Biochemist: Which surface of the target, protein FAM136A, does this 83-residue minibinder cover?

The target sequence is MAEAQQSRMQEAIDSMVQGLERENIRKMQGNMFRCSADCCENDMASMQQVHHCIERCHAPLAQAQAVVTKELERFQDRLARCTMHCNDKAKDSLDSGSKEQQVKQQLESCVTKCVDDHVHLIPSMTKKMKETLAAIAQ

The starting binder is SLAGKAQAKLLLSMLKVVAPGLRGGDEEAKEELEEEIEEFEEVAESDDEEEVEEAVEELRELYEKYSKIFIQYLAYKKWKKNQ

Structural biologist: It covers a long helical surface that mixes hydrophobic, polar and acidic side chains, using its own first and third helices. The structures are computed, so every effect on binding is a prediction rather than a measurement.

Biochemist: Each round is compared with the baseline, the best design so far. What does the replacement K78I do to binding strength?

Structural biologist: Binder K78, in helix 3, forms salt bridges with target D38 and E41. Predicted binding strength decreases. The variant has no reliable placement on the target, probably because isoleucine offers those acids no positive charge.

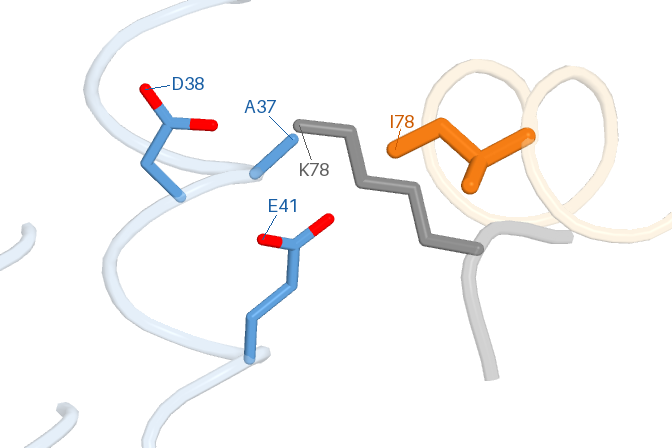
K78I is overlaid on the earlier pose near target A37, D38 and E41, with the old side chain gray, the new one orange and target residues blue. Dashes in these pictures mark polar contacts in a single prediction; only those that persist from model to model count as bonds in the text.

Biochemist: Does E49D make a better binder?

Structural biologist: Binder E49, in helix 3, has no steady contact with the target. The prediction is a worse binder, with no dependable pose. Contacts don't explain this, though aspartate generally favors helices less than glutamate does.

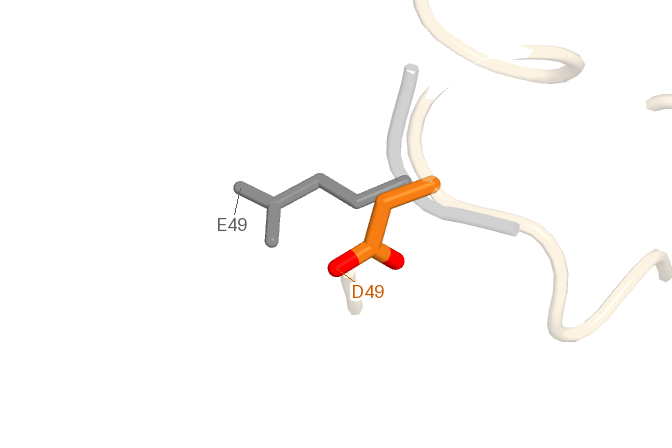
E49D is overlaid on the earlier pose, with no target residue close enough to draw.

Biochemist: If the M14T variant were made, would it lose grip?

Structural biologist: Binder M14, in helix 1, lies against target I25, Q29, L61 and Q65, with a backbone hydrogen bond to Q29. The grip is expected to loosen. No clear pose emerges, and short, branched threonine probably cannot span the space methionine fills.

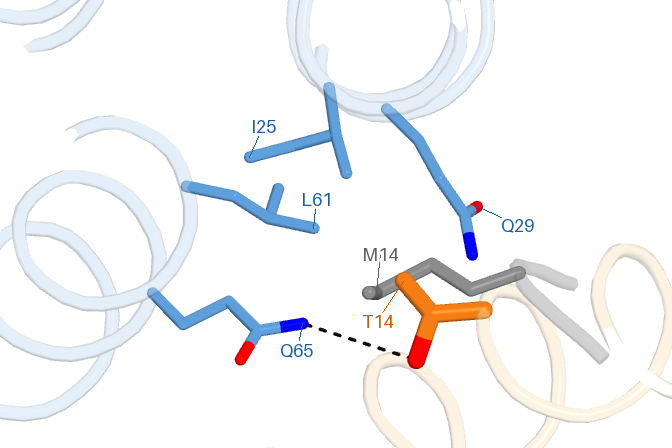
M14T is shown with target I25, Q29, L61 and Q65.

Biochemist: Could I71G cost the binder some grip?

Structural biologist: Binder I71, in helix 3, rests against target F33 and S36. The modelled grip loosens, and the placement becomes uncertain. Glycine removes the hydrophobic side chain and makes a helix more flexible, and either could matter.

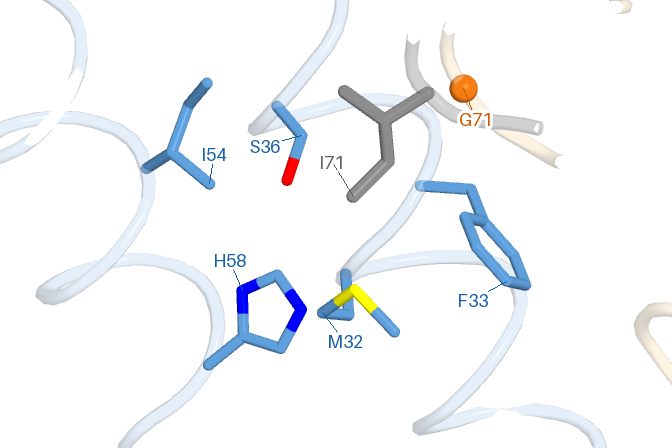
I71G is overlaid on the earlier pose near target M32, F33 and S36.

Biochemist: Is binding lost with S67F?

Structural biologist: Binder S67, a helical turn before I71, also touches target F33. Predicted binding declines, with no convincing pose. A phenyl ring may be too bulky where serine fits.

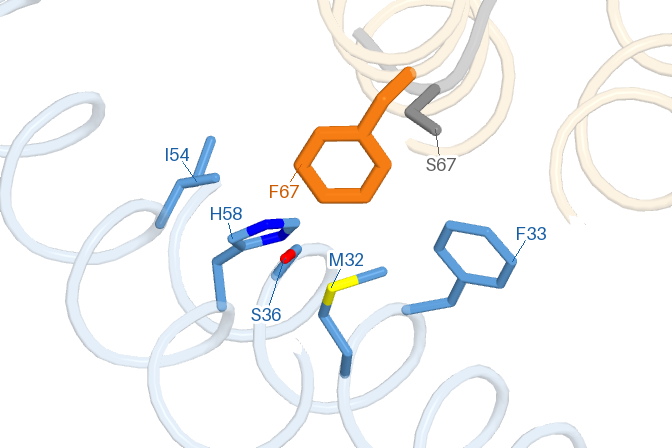
S67F is shown with target M32, F33, S36, I54 and H58.

Biochemist: How does Q7L affect binding strength?

Structural biologist: Binder Q7, in helix 1, touches target T69. Predicted binding strength increases greatly, and this becomes the baseline. Leucine contacts target V68 and L72 as well as T69. Elsewhere, binder L2 gains a backbone hydrogen bond to target Q10, binder R60 hydrogen-bonds to target T69, and binder Y63 meets target M32. The like charges of binder E45 and target D14 are no longer close. The gain may reflect better seating of the whole interface as much as leucine's own contacts.

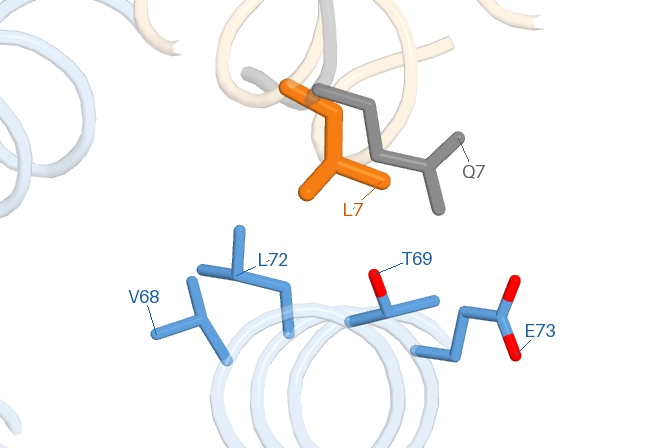
Q7L is shown with target V68, T69, L72 and E73.

Biochemist: Does F70L make it a better binder?

Structural biologist: Binder F70, in helix 3, leans on target F33. The prediction is a better binder, so F70L joins the baseline. Leucine touches the same residue, which leaves the gain unexplained by contacts, though a smaller hydrophobic group may fit the ring more comfortably.

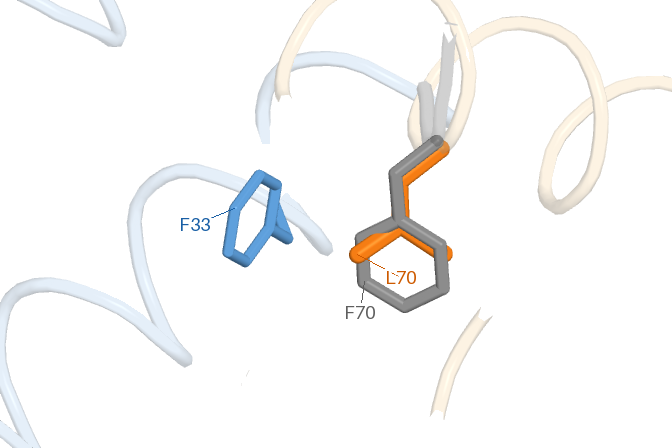
F70L is shown with target F33.

Biochemist: Would a V17T variant lose grip?

Structural biologist: Binder V17, in helix 1, touches target Q29. The computed grip stays about the same, and the baseline keeps valine. Threonine preserves the contact, probably because the two have nearly the same shape.

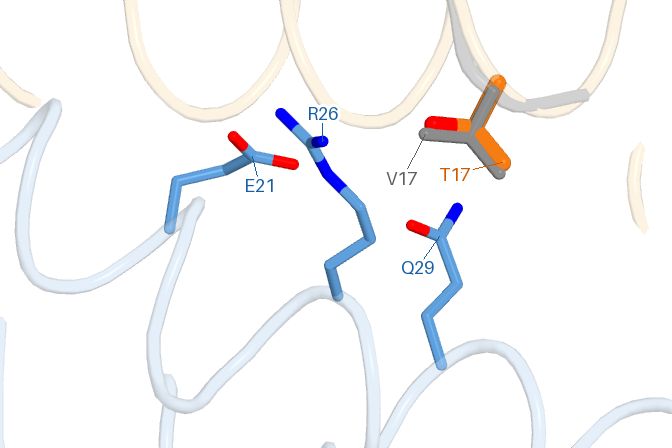
V17T is shown with target E21, R26 and Q29.

Biochemist: Could L2I cost some grip?

Structural biologist: Binder L2, at the start of helix 1, sits among target M9, Q10, I13, F75 and Q76, with backbone hydrogen bonds to Q10 and Q76. The predicted grip stays much as before, so the baseline is unchanged. Isoleucine gives up the packing against F75 and Q76 but keeps the rest, including both hydrogen bonds, which seems to suffice.

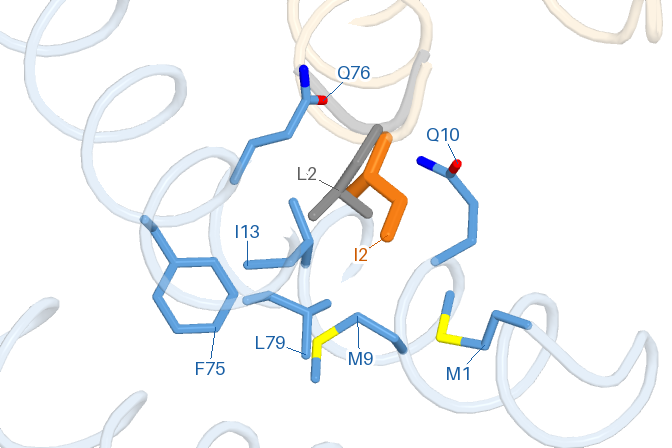
L2I is shown with target M9, Q10, I13, F75 and Q76.

Biochemist: Is binding lost with A6L?

Structural biologist: Binder A6, in helix 1, only grazes target Q10, I13, D14, V17 and L72. Predicted binding declines sharply, and no trustworthy pose remains. Those light contacts probably outline a tight space that admits a methyl group but not leucine.

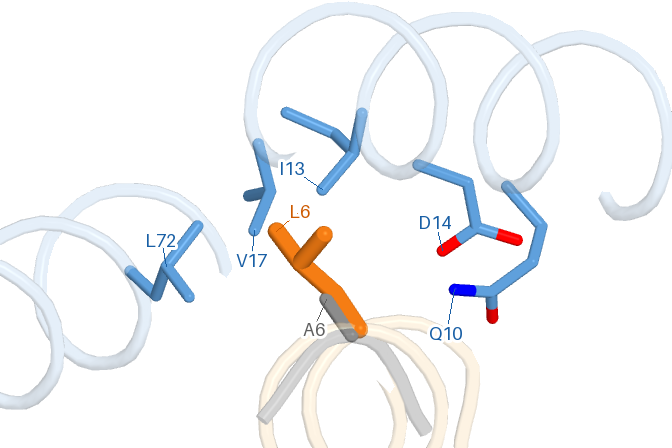
A6L is overlaid on the earlier pose near target Q10, I13, D14, V17 and L72.

Biochemist: What is the impact of Y63F on binding strength?

Structural biologist: Binder Y63, in helix 3, hydrogen-bonds to target Q29 and nestles against Q29, M32 and L61. Computed binding strength decreases greatly. The pose shifts, putting phenylalanine against target L72 and Q76, while binder L2 loses its hold on target F75 and Q76. Only a hydroxyl is removed, which suggests that its hydrogen bond helps position the binder.

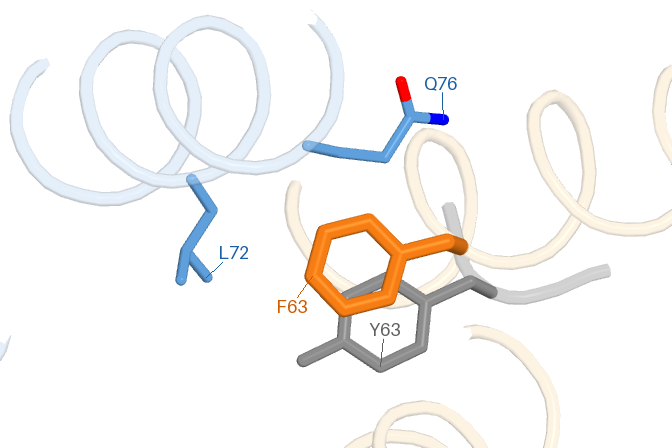
Y63F is shown near target L72 and Q76, with the old binder overlaid on the new pose.

Biochemist: Does L2I+V17T+P20A+L62I make a better binder?

Structural biologist: Binder L2 sits in the patch around target M9, I13 and Q76, and binder V17 touches target Q29. Binder P20 in helix 1 and L62 in helix 3 have no lasting target contact. The prediction is a better binder, and all four replacements enter the baseline.

I2 and T17 make the contacts they make as single replacements, A20 and I62 still make no steady ones, and binder M14 gains packing against target Q29 relative to the previous baseline. Since L2I and V17T are each about neutral alone, replacing proline may help by steadying helix 1, but its effect cannot be separated from that of L62I or the combination.

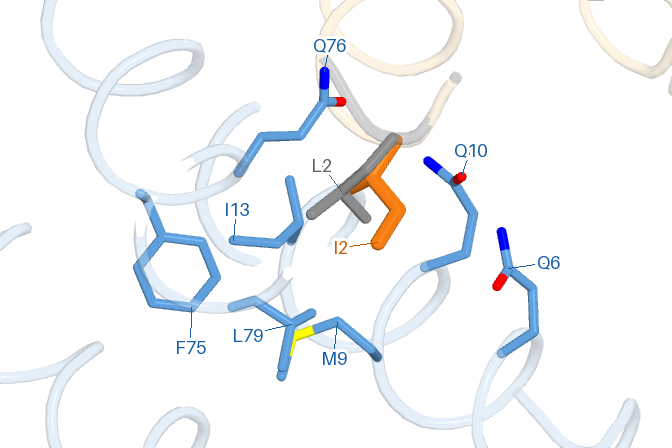
L2I is shown with target M9, Q10, I13, F75 and Q76.

Biochemist: If K9T were made, would the binder lose grip?

Structural biologist: Binder K9, in helix 1, lies against target D14 and forms a salt bridge with it. The grip is expected to loosen. Threonine touches target Q18 instead, probably a poor substitute for the charge pair.

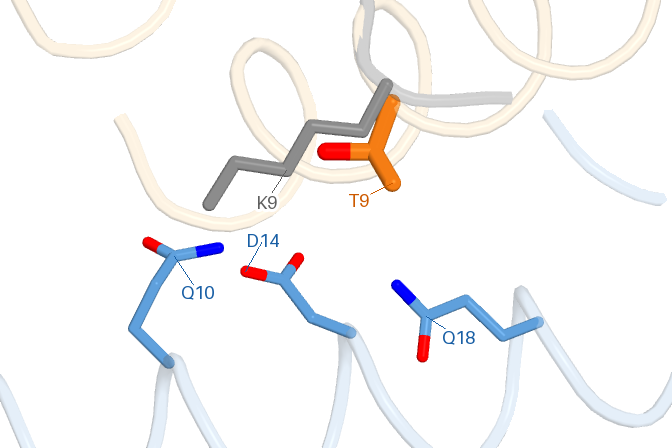
K9T is shown with target Q10, D14 and Q18.

Biochemist: Could L70R cost some grip?

Structural biologist: Binder L70 rests on target F33. The modelled grip loosens. Arginine still reaches F33, as phenylalanine and leucine do, so contact alone doesn't distinguish them. Compact, uncharged leucine may simply suit this spot better than either larger residue.

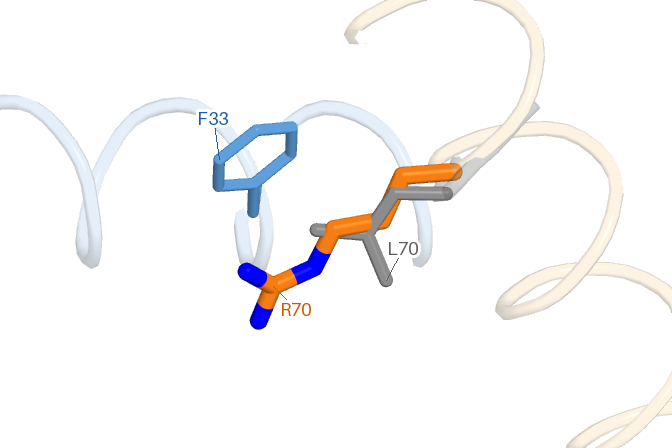
L70R is shown with target F33.

Biochemist: Is binding lost with Y63P?

Structural biologist: In this baseline, binder Y63 hydrogen-bonds to target Q29 and contacts Q29 and L61. Predicted binding declines steeply, with no settled pose. Like phenylalanine, proline lacks the hydroxyl, and it also removes the ring and probably distorts helix 3.

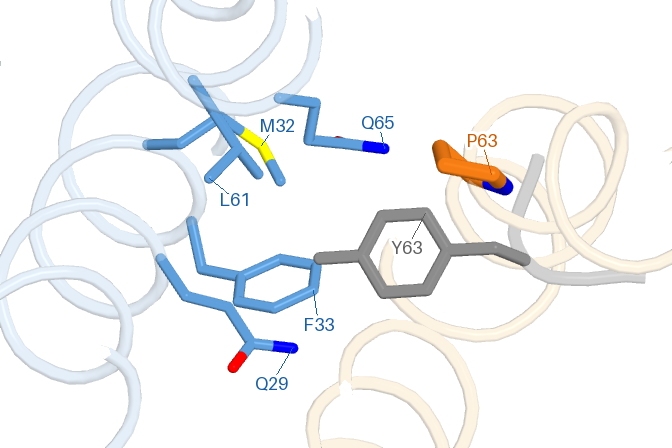
Y63P is overlaid on the earlier pose near target Q29, M32 and L61.

Biochemist: What does L7E do to binding strength?

Structural biologist: Binder L7 now contacts target T69 and L72. Predicted binding strength is essentially unaffected, and the baseline keeps leucine. Glutamate loses L72 but still touches T69 and adds a hydrogen bond to it, which may compensate. In this background, position 7 apparently need not be hydrophobic.

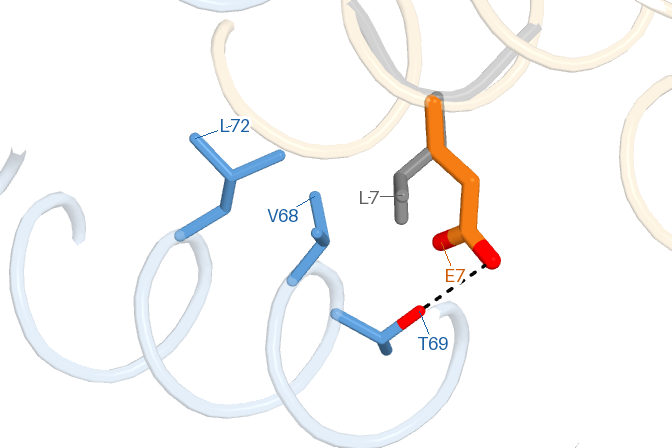
L7E is shown with target V68, T69 and L72.

Biochemist: Does A75I make a better binder?

Structural biologist: Binder A75, in helix 3, touches target C40. The prediction is a worse binder. Isoleucine keeps C40 and adds target A37, so lost contact isn't the explanation. Its bulk may keep the helix from sitting closely.

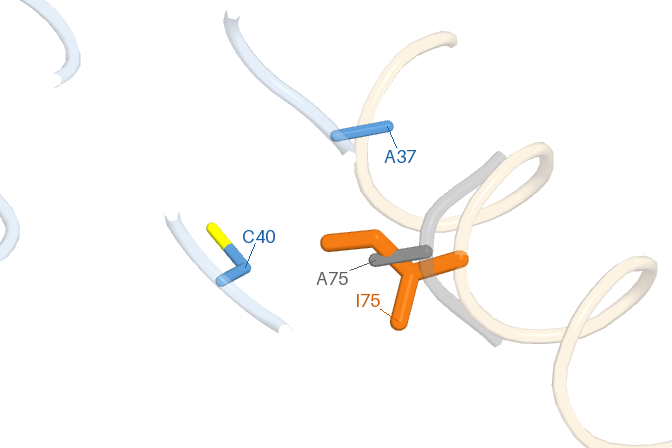
A75I is shown with target A37 and C40.

Biochemist: Which design is best overall?

Structural biologist: The one carrying L2I+Q7L+V17T+P20A+L62I+F70L, which is predicted to bind far better than the start and has a confidently modelled interface.

Its sequence is SIAGKALAKLLLSMLKTVAAGLRGGDEEAKEELEEEIEEFEEVAESDDEEEVEEAVEELREIYEKYSKILIQYLAYKKWKKNQ

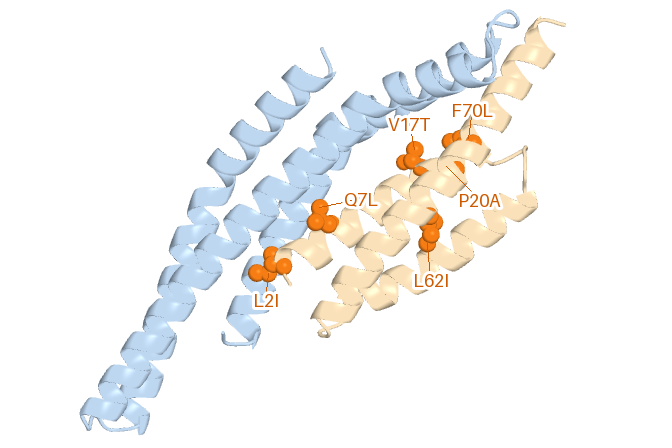
The final complex shows the target in pale blue and the binder in pale orange, with side chains that differ from the start as orange spheres.

Biochemist: So what does this target want from a binder?

Structural biologist: The predictions favor a central tyrosine at binder position 63, hydrogen-bonded to target Q29, and a long hydrophobic methionine at 14, reaching target I25 and L61. They favor lysines at binder positions 9 and 78, the first facing target D14 and the second D38 and E41. Around target F33, they prefer a binder with small serine at 67, leucine at 70 and isoleucine at 71.

At binder position 7, leucine is strongly favored over glutamine, though glutamate does about as well as leucine in the final background. Position 2 accepts leucine or isoleucine, and 17 valine or threonine. The predictions argue against adding bulk at binder positions 6, 67 and 75, trimming 14 or 71, or giving up the tyrosine hydroxyl or either lysine's salt bridges. Even a conservative replacement away from the interface, such as E49D, can carry a predicted cost.